# Mutating a nanobody against a Vibrio acyl-CoA synthetase

The target, a Vibrio acyl-CoA synthetase or possibly one domain of it: MNKLSTIFLTSVLSIVSTQALAHPLERLIEKNTTLYTESTESKESAYEEAMSMLTELKASSSIELKQQLDVYAINLVHKSISLDEGTYITAQEYMNEEGELLYKGVLNVAYQYLQLESNR

The starting nanobody, numbered sequentially along the chain: QVQLVETGGGLVQPGGSLKLSCAASGSIISRFSVGWYRQAPGKQRELVATMYVSGSTKSEDSVKGRFTISRDNAKNTVYLQMNSLKPEDTAVYYCNARRSANPENSYWGQGTQVTVSS

Folding the sequences together gives this model.
Amino acid sequence: MNKLSTIFLTSVLSIVSTQALAHPLERLIEKNTTLYTESTESKESAYEEAMSMLTELKASSSIELKQQLDVYAINLVHKSISLDEGTYITAQEYMNEEGELLYKGVLNVAYQYLQLESNR
Amino acid sequence: QVQLVETGGGLVQPGGSLKLSCAASGSIISRFSVGWYRQAPGKQRELVATMYVSGSTKSEDSVKGRFTISRDNAKNTVYLQMNSLKPEDTAVYYCNARRSANPENSYWGQGTQVTVSS
Repeated sequence: MNKLSTIFLTSVLSIVSTQALAHPLERLIEKNTTLYTESTESKESAYEEAMSMLTELKASSSIELKQQLDVYAINLVHKSISLDEGTYITAQEYMNEEGELLYKGVLNVAYQYLQLESNR
Repeated sequence: QVQLVETGGGLVQPGGSLKLSCAASGSIISRFSVGWYRQAPGKQRELVATMYVSGSTKSEDSVKGRFTISRDNAKNTVYLQMNSLKPEDTAVYYCNARRSANPENSYWGQGTQVTVSS
């Protein structure tokens, strides 16, 4: 059963200023990425592997998430990576060259971070 | 970085029981999927039982009903209760800690010998 999660967009307060005390603008970046589990011999095992992976991501720090999600971010605000609502799990069924029916857990991971913009 | 040390192996008669312990240091083991593997002489290392971070477990068919994996997070320790031991259970048993999101970052203990013989 797939559930739609409401994604809340948080507006980054944008301050563009020529004043000497102006802070850099921070921009909220929202992304999705796909993670795959190892292949399994049953759909149930694929969901178990994916649920384990999701549980680990939810317990991860921003630094760990950067590596785990392979986040490439320009001007990343330090420690600003976090998971969003809207992450979901499916199972992909496929057949290998030997004719075996196999499964992979598929995580569509929703995450966000803050990006520093140039001061102008 | 995680260090794992197995204890509790030994010589036991067929039908006997052993409880293996795997003490972890350097990190909190509850953040890992943990498992027990075994390797008999001349054979490849094989999975015996695993416990995911969620607490769900998976065991190989040959040990289902006889072996139970558990963890005590307060002691940062993983256990394998082995009942109804058979000669074919003779092997070196290894503790493993891994993250499903980073499977290449796995940690292994040095192993403990279990010998089932009359």

Every structure and binding effect described here is computed, and none is measured.

Round 1. Our model suggests that S56R/S100R hinders recognition of the target. Long, positive arginines replace small serines in the binder's CDR2 and CDR3. Neither design settles into a reliable pose, so contacts cannot explain the difference. The starting design remains the parent sequence.

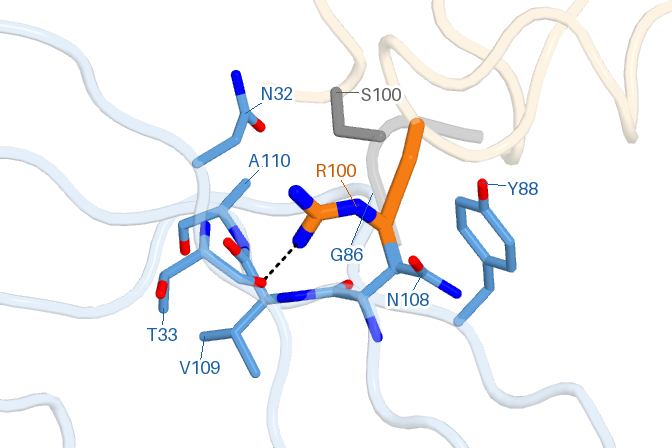
S100R near target Asn32, Thr33 and Tyr88, with the old binder overlaid on the new pose, the old side chain gray, the new one orange and target residues blue. Throughout, dashed lines are the polar contacts of just the one model drawn; only those that persist from model to model count as bonds in the text.

Round 2. Following F32L/R99S, the complex shows improved predicted binding. A credible pose appears, with binder Ser99 in CDR3 hydrogen-bonding to target Glu56, while Leu32 in CDR1 makes no lasting contact. Either change could be responsible, and both enter the parent sequence.

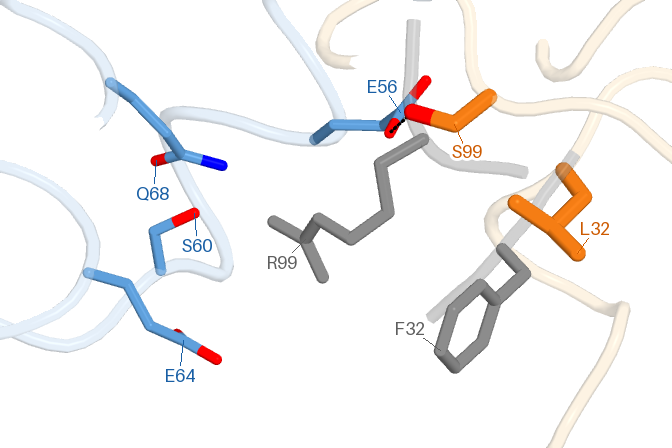
F32L/R99S with target Glu56, Ser60, Glu64 and Gln68.

Round 3. What Y52T/S56R/S99N does to predicted binding is weaken it greatly. In the parent sequence, binder Tyr52 lies against target Glu48 and Glu49, while binder Ser56 and Ser99 hydrogen-bond to target Glu48 and Glu56 respectively. With all of them replaced, no dependable pose remains.

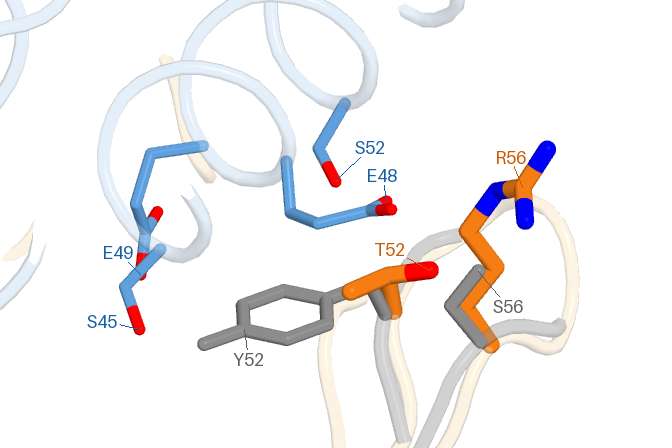
Y52T/S56R overlaid on the earlier pose, with target Glu48, Glu49 and Ser52.

Round 4. Scoring A101L suggests better binding to the target. The binder's CDR3 alanine touches only target Glu56. Leucine also reaches target Met53, Leu57 and Gln68, and its backbone hydrogen-bonds to Glu56. The larger side chain probably helps by covering a partly hydrophobic patch, and it is carried forward.

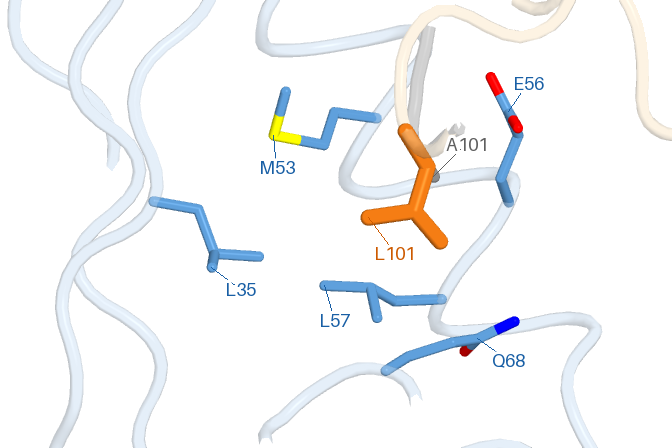
A101L with target Met53, Glu56, Leu57 and Gln68.

Round 5. Our model suggests that S100V hinders recognition. Valine preserves the contact with target Met53 and the backbone bond to target Glu56 but, lacking a hydroxyl, loses serine's hydrogen bond to target Glu49. Binder Ser54 also loses its bond to target Glu48. These losses may explain the cost in this background.

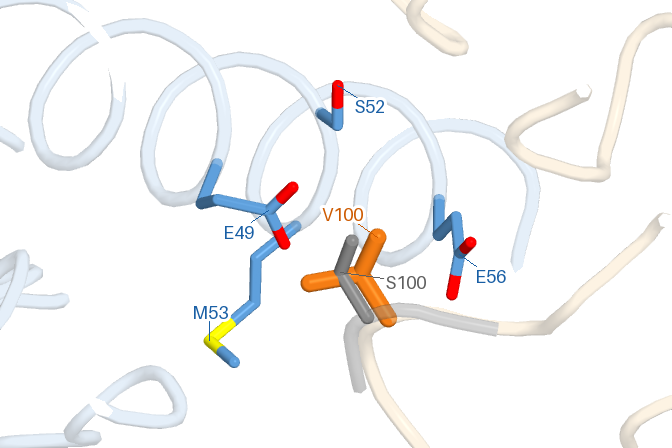
S100V with target Glu49, Ser52, Met53 and Glu56.

Round 6. Following R31K, predicted binding is essentially unchanged. Either long, basic side chain in CDR1 rests against target Ala59, although binder Tyr52 loses touch with target Glu49 in the variant. The parent sequence keeps arginine.

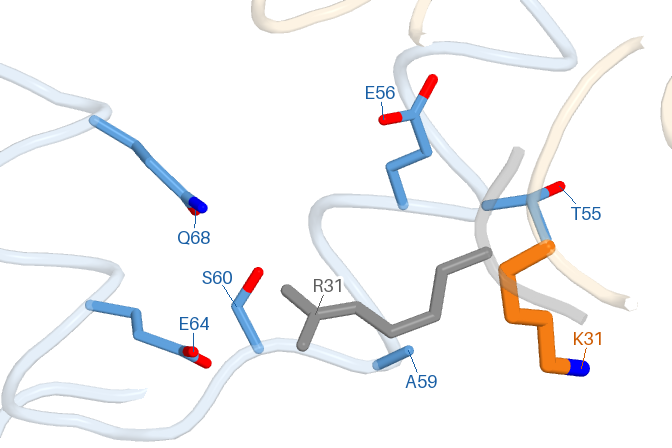
R31K with target Glu56, Ala59 and Glu64.

Round 7. What V53L/S56H does to modelled binding is weaken it. The pose shifts, moving the backbone hydrogen bond of binder residue 53 from target Ser52 to Glu49. Binder His56 bonds to target Glu41, where serine bonded to Glu48, and binder Tyr52 leaves target Glu48 and Glu49. New contacts, including a salt bridge from binder Arg31 to target Glu56, apparently do not compensate.

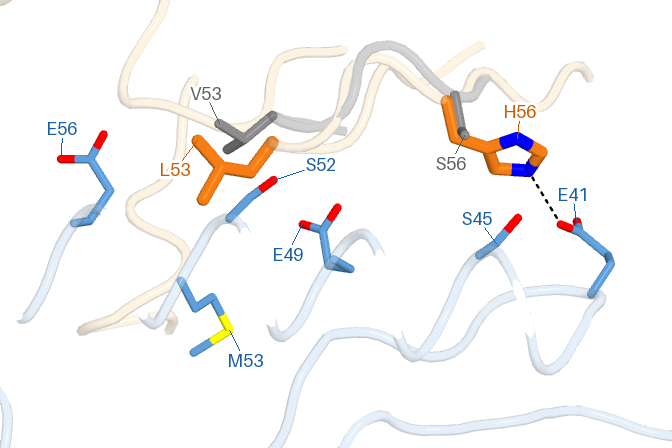
V53L/S56H with target Glu41, Glu49, Ser52 and Met53, the old binder overlaid on the new pose.

Round 8. Scoring V53T/S54D suggests much poorer binding. Binder Thr53 hydrogen-bonds to target Ser52 through its new hydroxyl. Binder Asp54, however, trades serine's hydrogen bond to target Glu48 for a negative charge beside that same glutamate. Repulsion is the likely problem, though the mutations are not separated here.

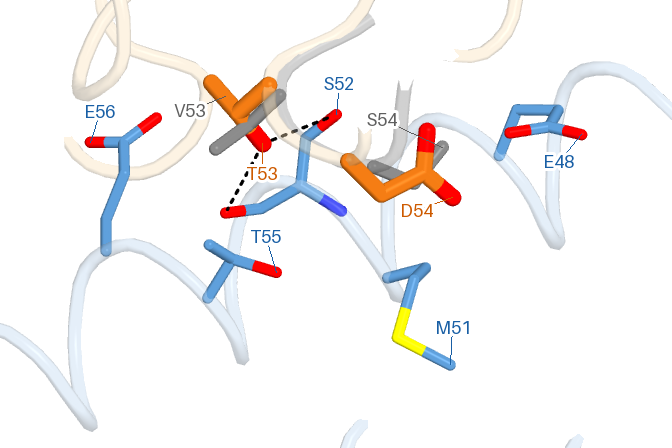
V53T/S54D with target Glu48, Ser52 and Thr55.

Round 9. Our model suggests that S33V/V53T/S100V enhances recognition. Binder Thr53 keeps valine's packing and adds hydrogen bonds to target Ser52 and Thr55. Binder Val100 lies against target Glu49 and Met53, and Val33, like the serine before it, only grazes target Ser52. Since S100V alone was unfavorable, its companions probably offset or alter its effect. All three join the parent sequence.

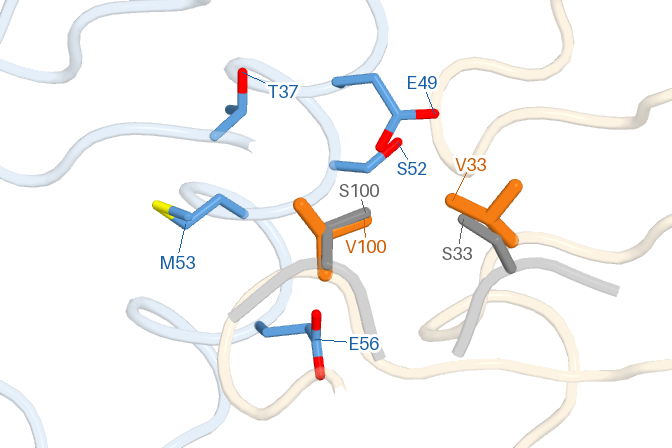
S33V/S100V with target Glu49, Ser52, Met53 and Glu56.

Round 10. Following Y52S/N102L, predicted binding is severely impaired, and the pose becomes unreliable. Binder Asn102 only brushes target Gln68, whereas binder Tyr52 covers target Glu48 and Glu49. Losing the ring is the likelier cause, as in round 3, but neither round changes it alone.

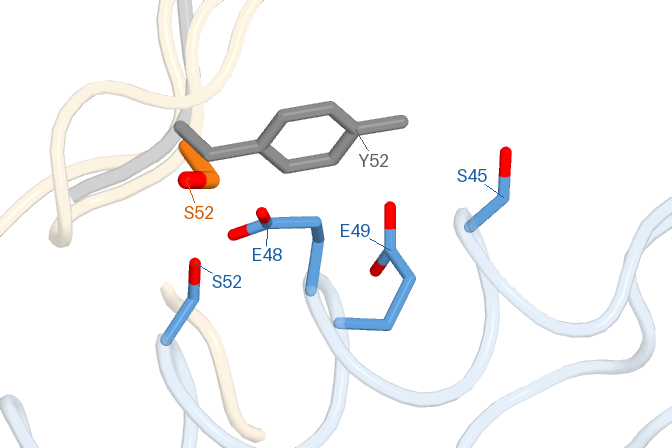
Y52S overlaid on the earlier pose, with target Glu48, Glu49 and Ser52.

Round 11. What S56G/R98H does to predicted binding is weaken it sharply. Glycine cannot make binder Ser56's side-chain hydrogen bond to target Glu48. Histidine, shorter than arginine and mostly neutral, loses binder Arg98's salt bridge to target Glu49. The neighboring glutamates thus each lose a partner, which plausibly explains the drop.

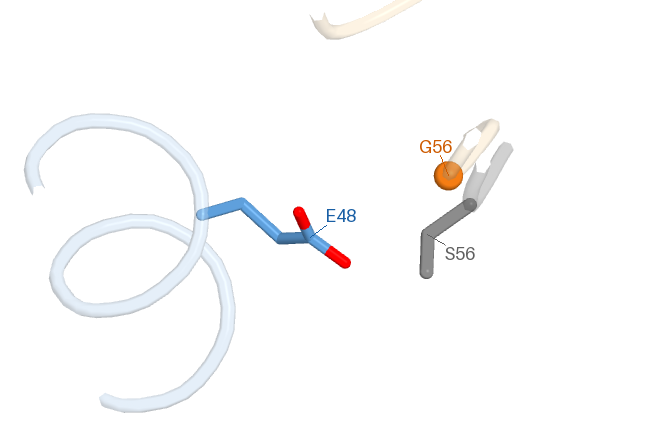
S56G with target Glu48.

Round 12. Scoring S54Y/E104G suggests better binding. Binder Tyr54 gives up serine's hydrogen bond to target Glu48 but spreads across Glu48, Met51, Ser52 and Thr55 on the target helix. Binder Tyr52 now hydrogen-bonds to Glu48 and binder Arg31 forms a salt bridge with target Glu64, while binder Thr53 exchanges its earlier hydrogen bonds for a bond to the backbone of target Ser52. Binder position 104 makes no stable contact either way, though removing its charge may suit this acidic surface. Both mutations are kept.

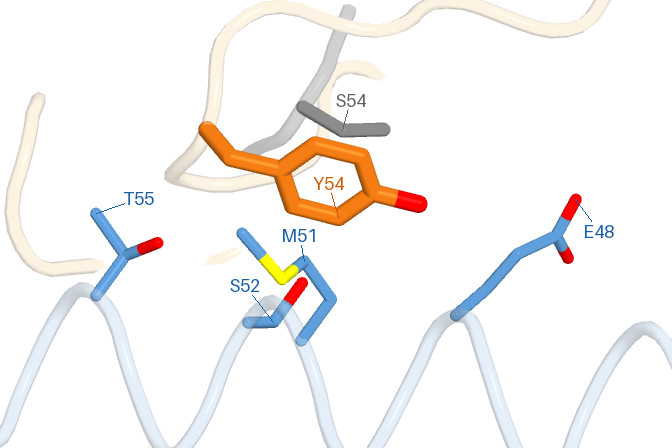
S54Y with target Glu48, Met51, Ser52 and Thr55.

Round 13. Our model suggests that I29V/V34M/N102R hinders recognition. The CDR1 positions have no lasting target contact before or after, and binder residue 102 merely goes from skimming target Glu56 to skimming Gln68. The cost may be indirect, since the bonds from binder Arg31 to target Glu64 and binder Tyr52 to target Glu48 disappear.

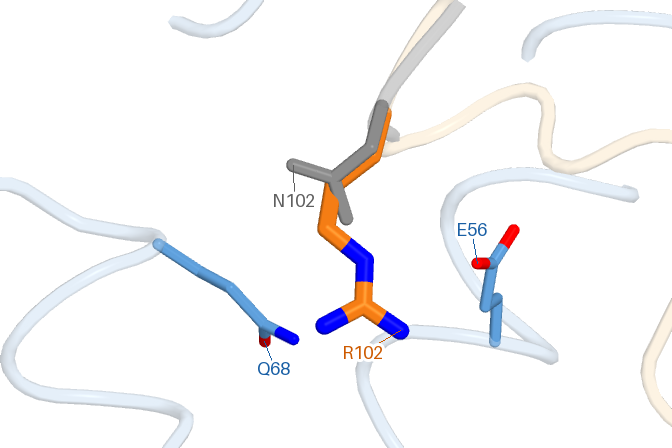
N102R with target Glu56 and Gln68.

Round 14. Following Y54E/L101I/N102K, predicted binding is greatly impaired. Binder Glu54 covers less of the helix than tyrosine and brings a like charge near target Glu48, which loses its salt bridge with binder Lys58. Binder Ile101 retains leucine's packing but not its backbone bond to target Glu56. Binder Lys102 gains a hydrogen bond to target Gln67, apparently too little to compensate.

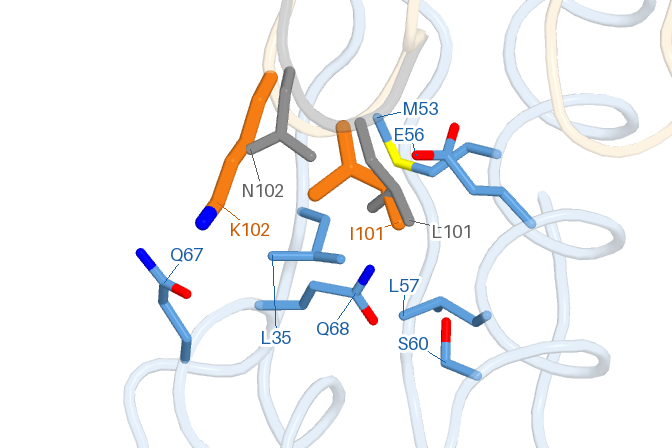
L101I/N102K with target Met53, Glu56, Leu57 and Gln67.

Round 15. What Y54V/R98W/L101I does to modelled binding is weaken it drastically, leaving no trustworthy pose. The binder gives up the broad Tyr54 ring, the Arg98 charge that pairs with target Glu49, and the Leu101 side chain together, so the blame cannot be divided.

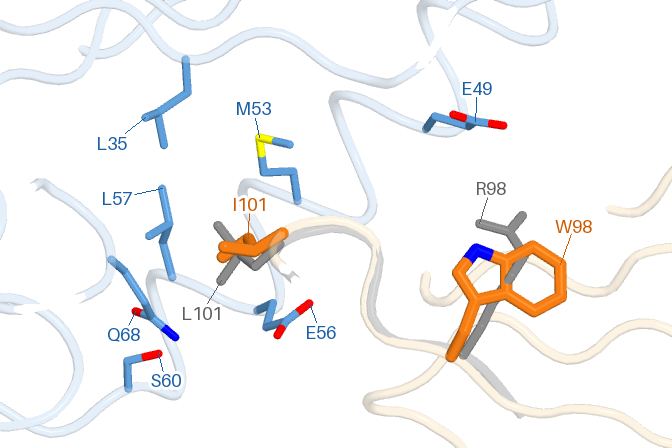
R98W/L101I with target Glu49, Met53, Glu56 and Leu57.

Round 16. Scoring I29V/N102R suggests poorer binding. Binder Val29, like isoleucine, has no stable contact, and binder Arg102 only brushes target Gln67 and Gln68. The contacts offer no clear explanation, but the decline in round 13 evidently does not require V34M.

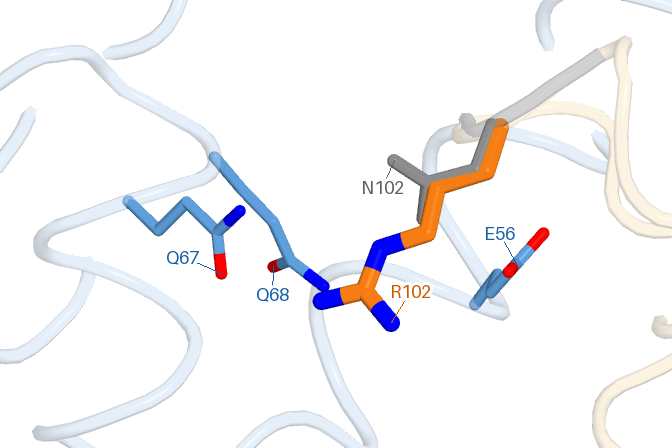
N102R with target Glu56, Gln67 and Gln68.

Round 17. Our model suggests that V100F strongly hinders recognition. Phenylalanine keeps valine's contact with target Met53 and backbone bond to target Glu56, and also touches target Glu49 and Ser52, while binder Pro103 loses target Glu38. The ring may be too bulky for CDR3 to sit comfortably: more contact need not mean a better fit.

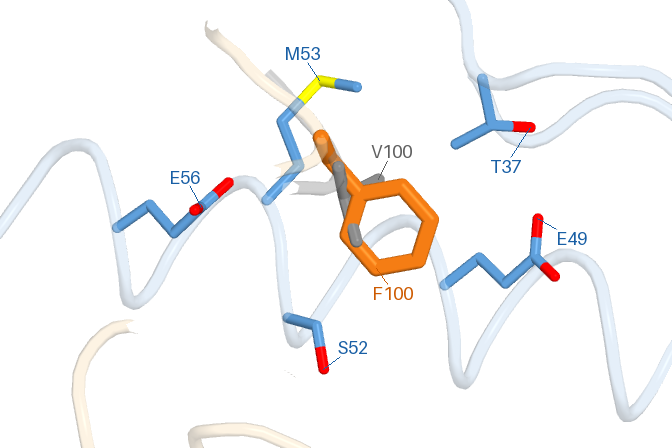
V100F with target Glu49, Ser52, Met53 and Glu56.

Round 18. Following Y54K, predicted binding is impaired. Of tyrosine's partners on the target, lysine retains only Met51, and it forms no salt bridge with nearby Glu48. Binder Arg31 and Tyr52 also lose their bonds to target Glu64 and Glu48. This single mutation suggests that a broad ring serves here better than a positive charge.

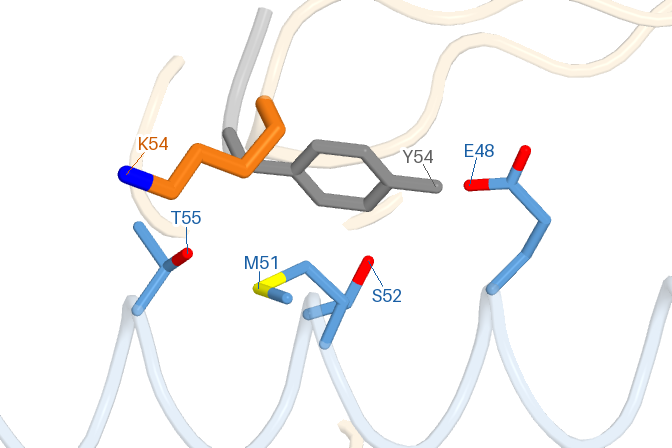
Y54K with target Glu48, Met51, Ser52 and Thr55.

Round 19. What Y54S/V100P/L101I does to predicted binding is weaken it greatly. Binder Ser54 scarcely reaches target Glu48 and Met51. Binder Pro100, which has no backbone NH, and Ile101 still lie against the helix, but both lose their backbone bonds to target Glu56. Binder Lys58's salt bridge to target Glu48 also goes, and these losses probably add up.

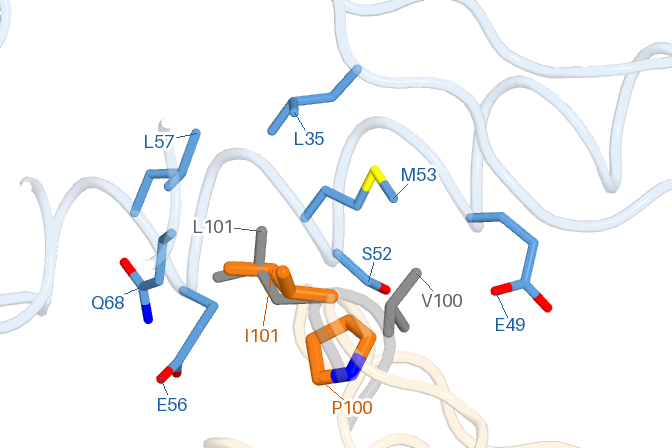
V100P/L101I with target Ser52, Met53, Glu56 and Leu57.

The best design overall comes from round 12 and carries F32L/S33V/V53T/S54Y/R99S/S100V/A101L/E104G. It has a confidently modelled interface and is predicted to bind far better than the start.

Its sequence: QVQLVETGGGLVQPGGSLKLSCAASGSIISRLVVGWYRQAPGKQRELVATMYTYGSTKSEDSVKGRFTISRDNAKNTVYLQMNSLKPEDTAVYYCNARSVLNPGNSYWGQGTQVTVSS

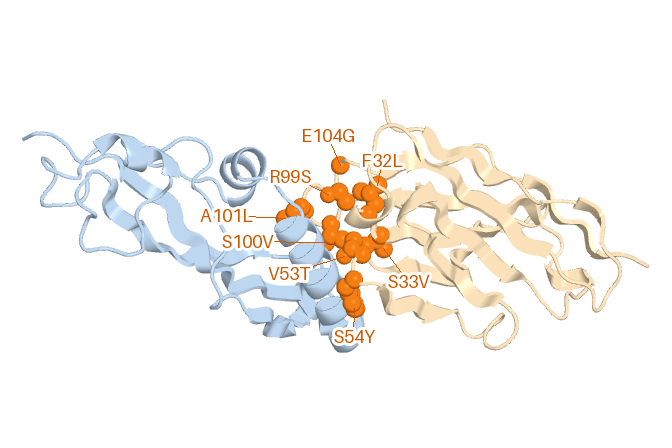
The whole final complex, with the target pale blue, the binder pale orange and side chains that differ from the start as orange spheres.

The predictions favor a binder that covers the target's helix from Glu48 to Leu57 and gives its glutamates polar partners. In CDR2, that means tyrosine at 52 against target Glu48, a compact threonine at 53 against target Ser52 and Thr55, and tyrosine at 54 reaching across to target Met51. In CDR3, they favor serine at 99 and backbone hydrogen bonds from 100 and 101 to target Glu56, with a small side chain at 100 and leucine at 101 on target Met53 and Leu57. Binder Arg31, Lys58 and Arg98 supply positive charge to target Glu64, Glu48 and Glu49 respectively.

The predictions disfavor acidic residues at binder position 54 and a bulky ring at 100. With less certainty, because these changes come only in combinations, they also disfavor losing binder Tyr52, Ser56 or Arg98, or placing proline at 100 or isoleucine at 101. Although this surface is acidic, extra positive charge brings no predicted gain in the variants that put it at binder positions 54, 56, 100 or 102.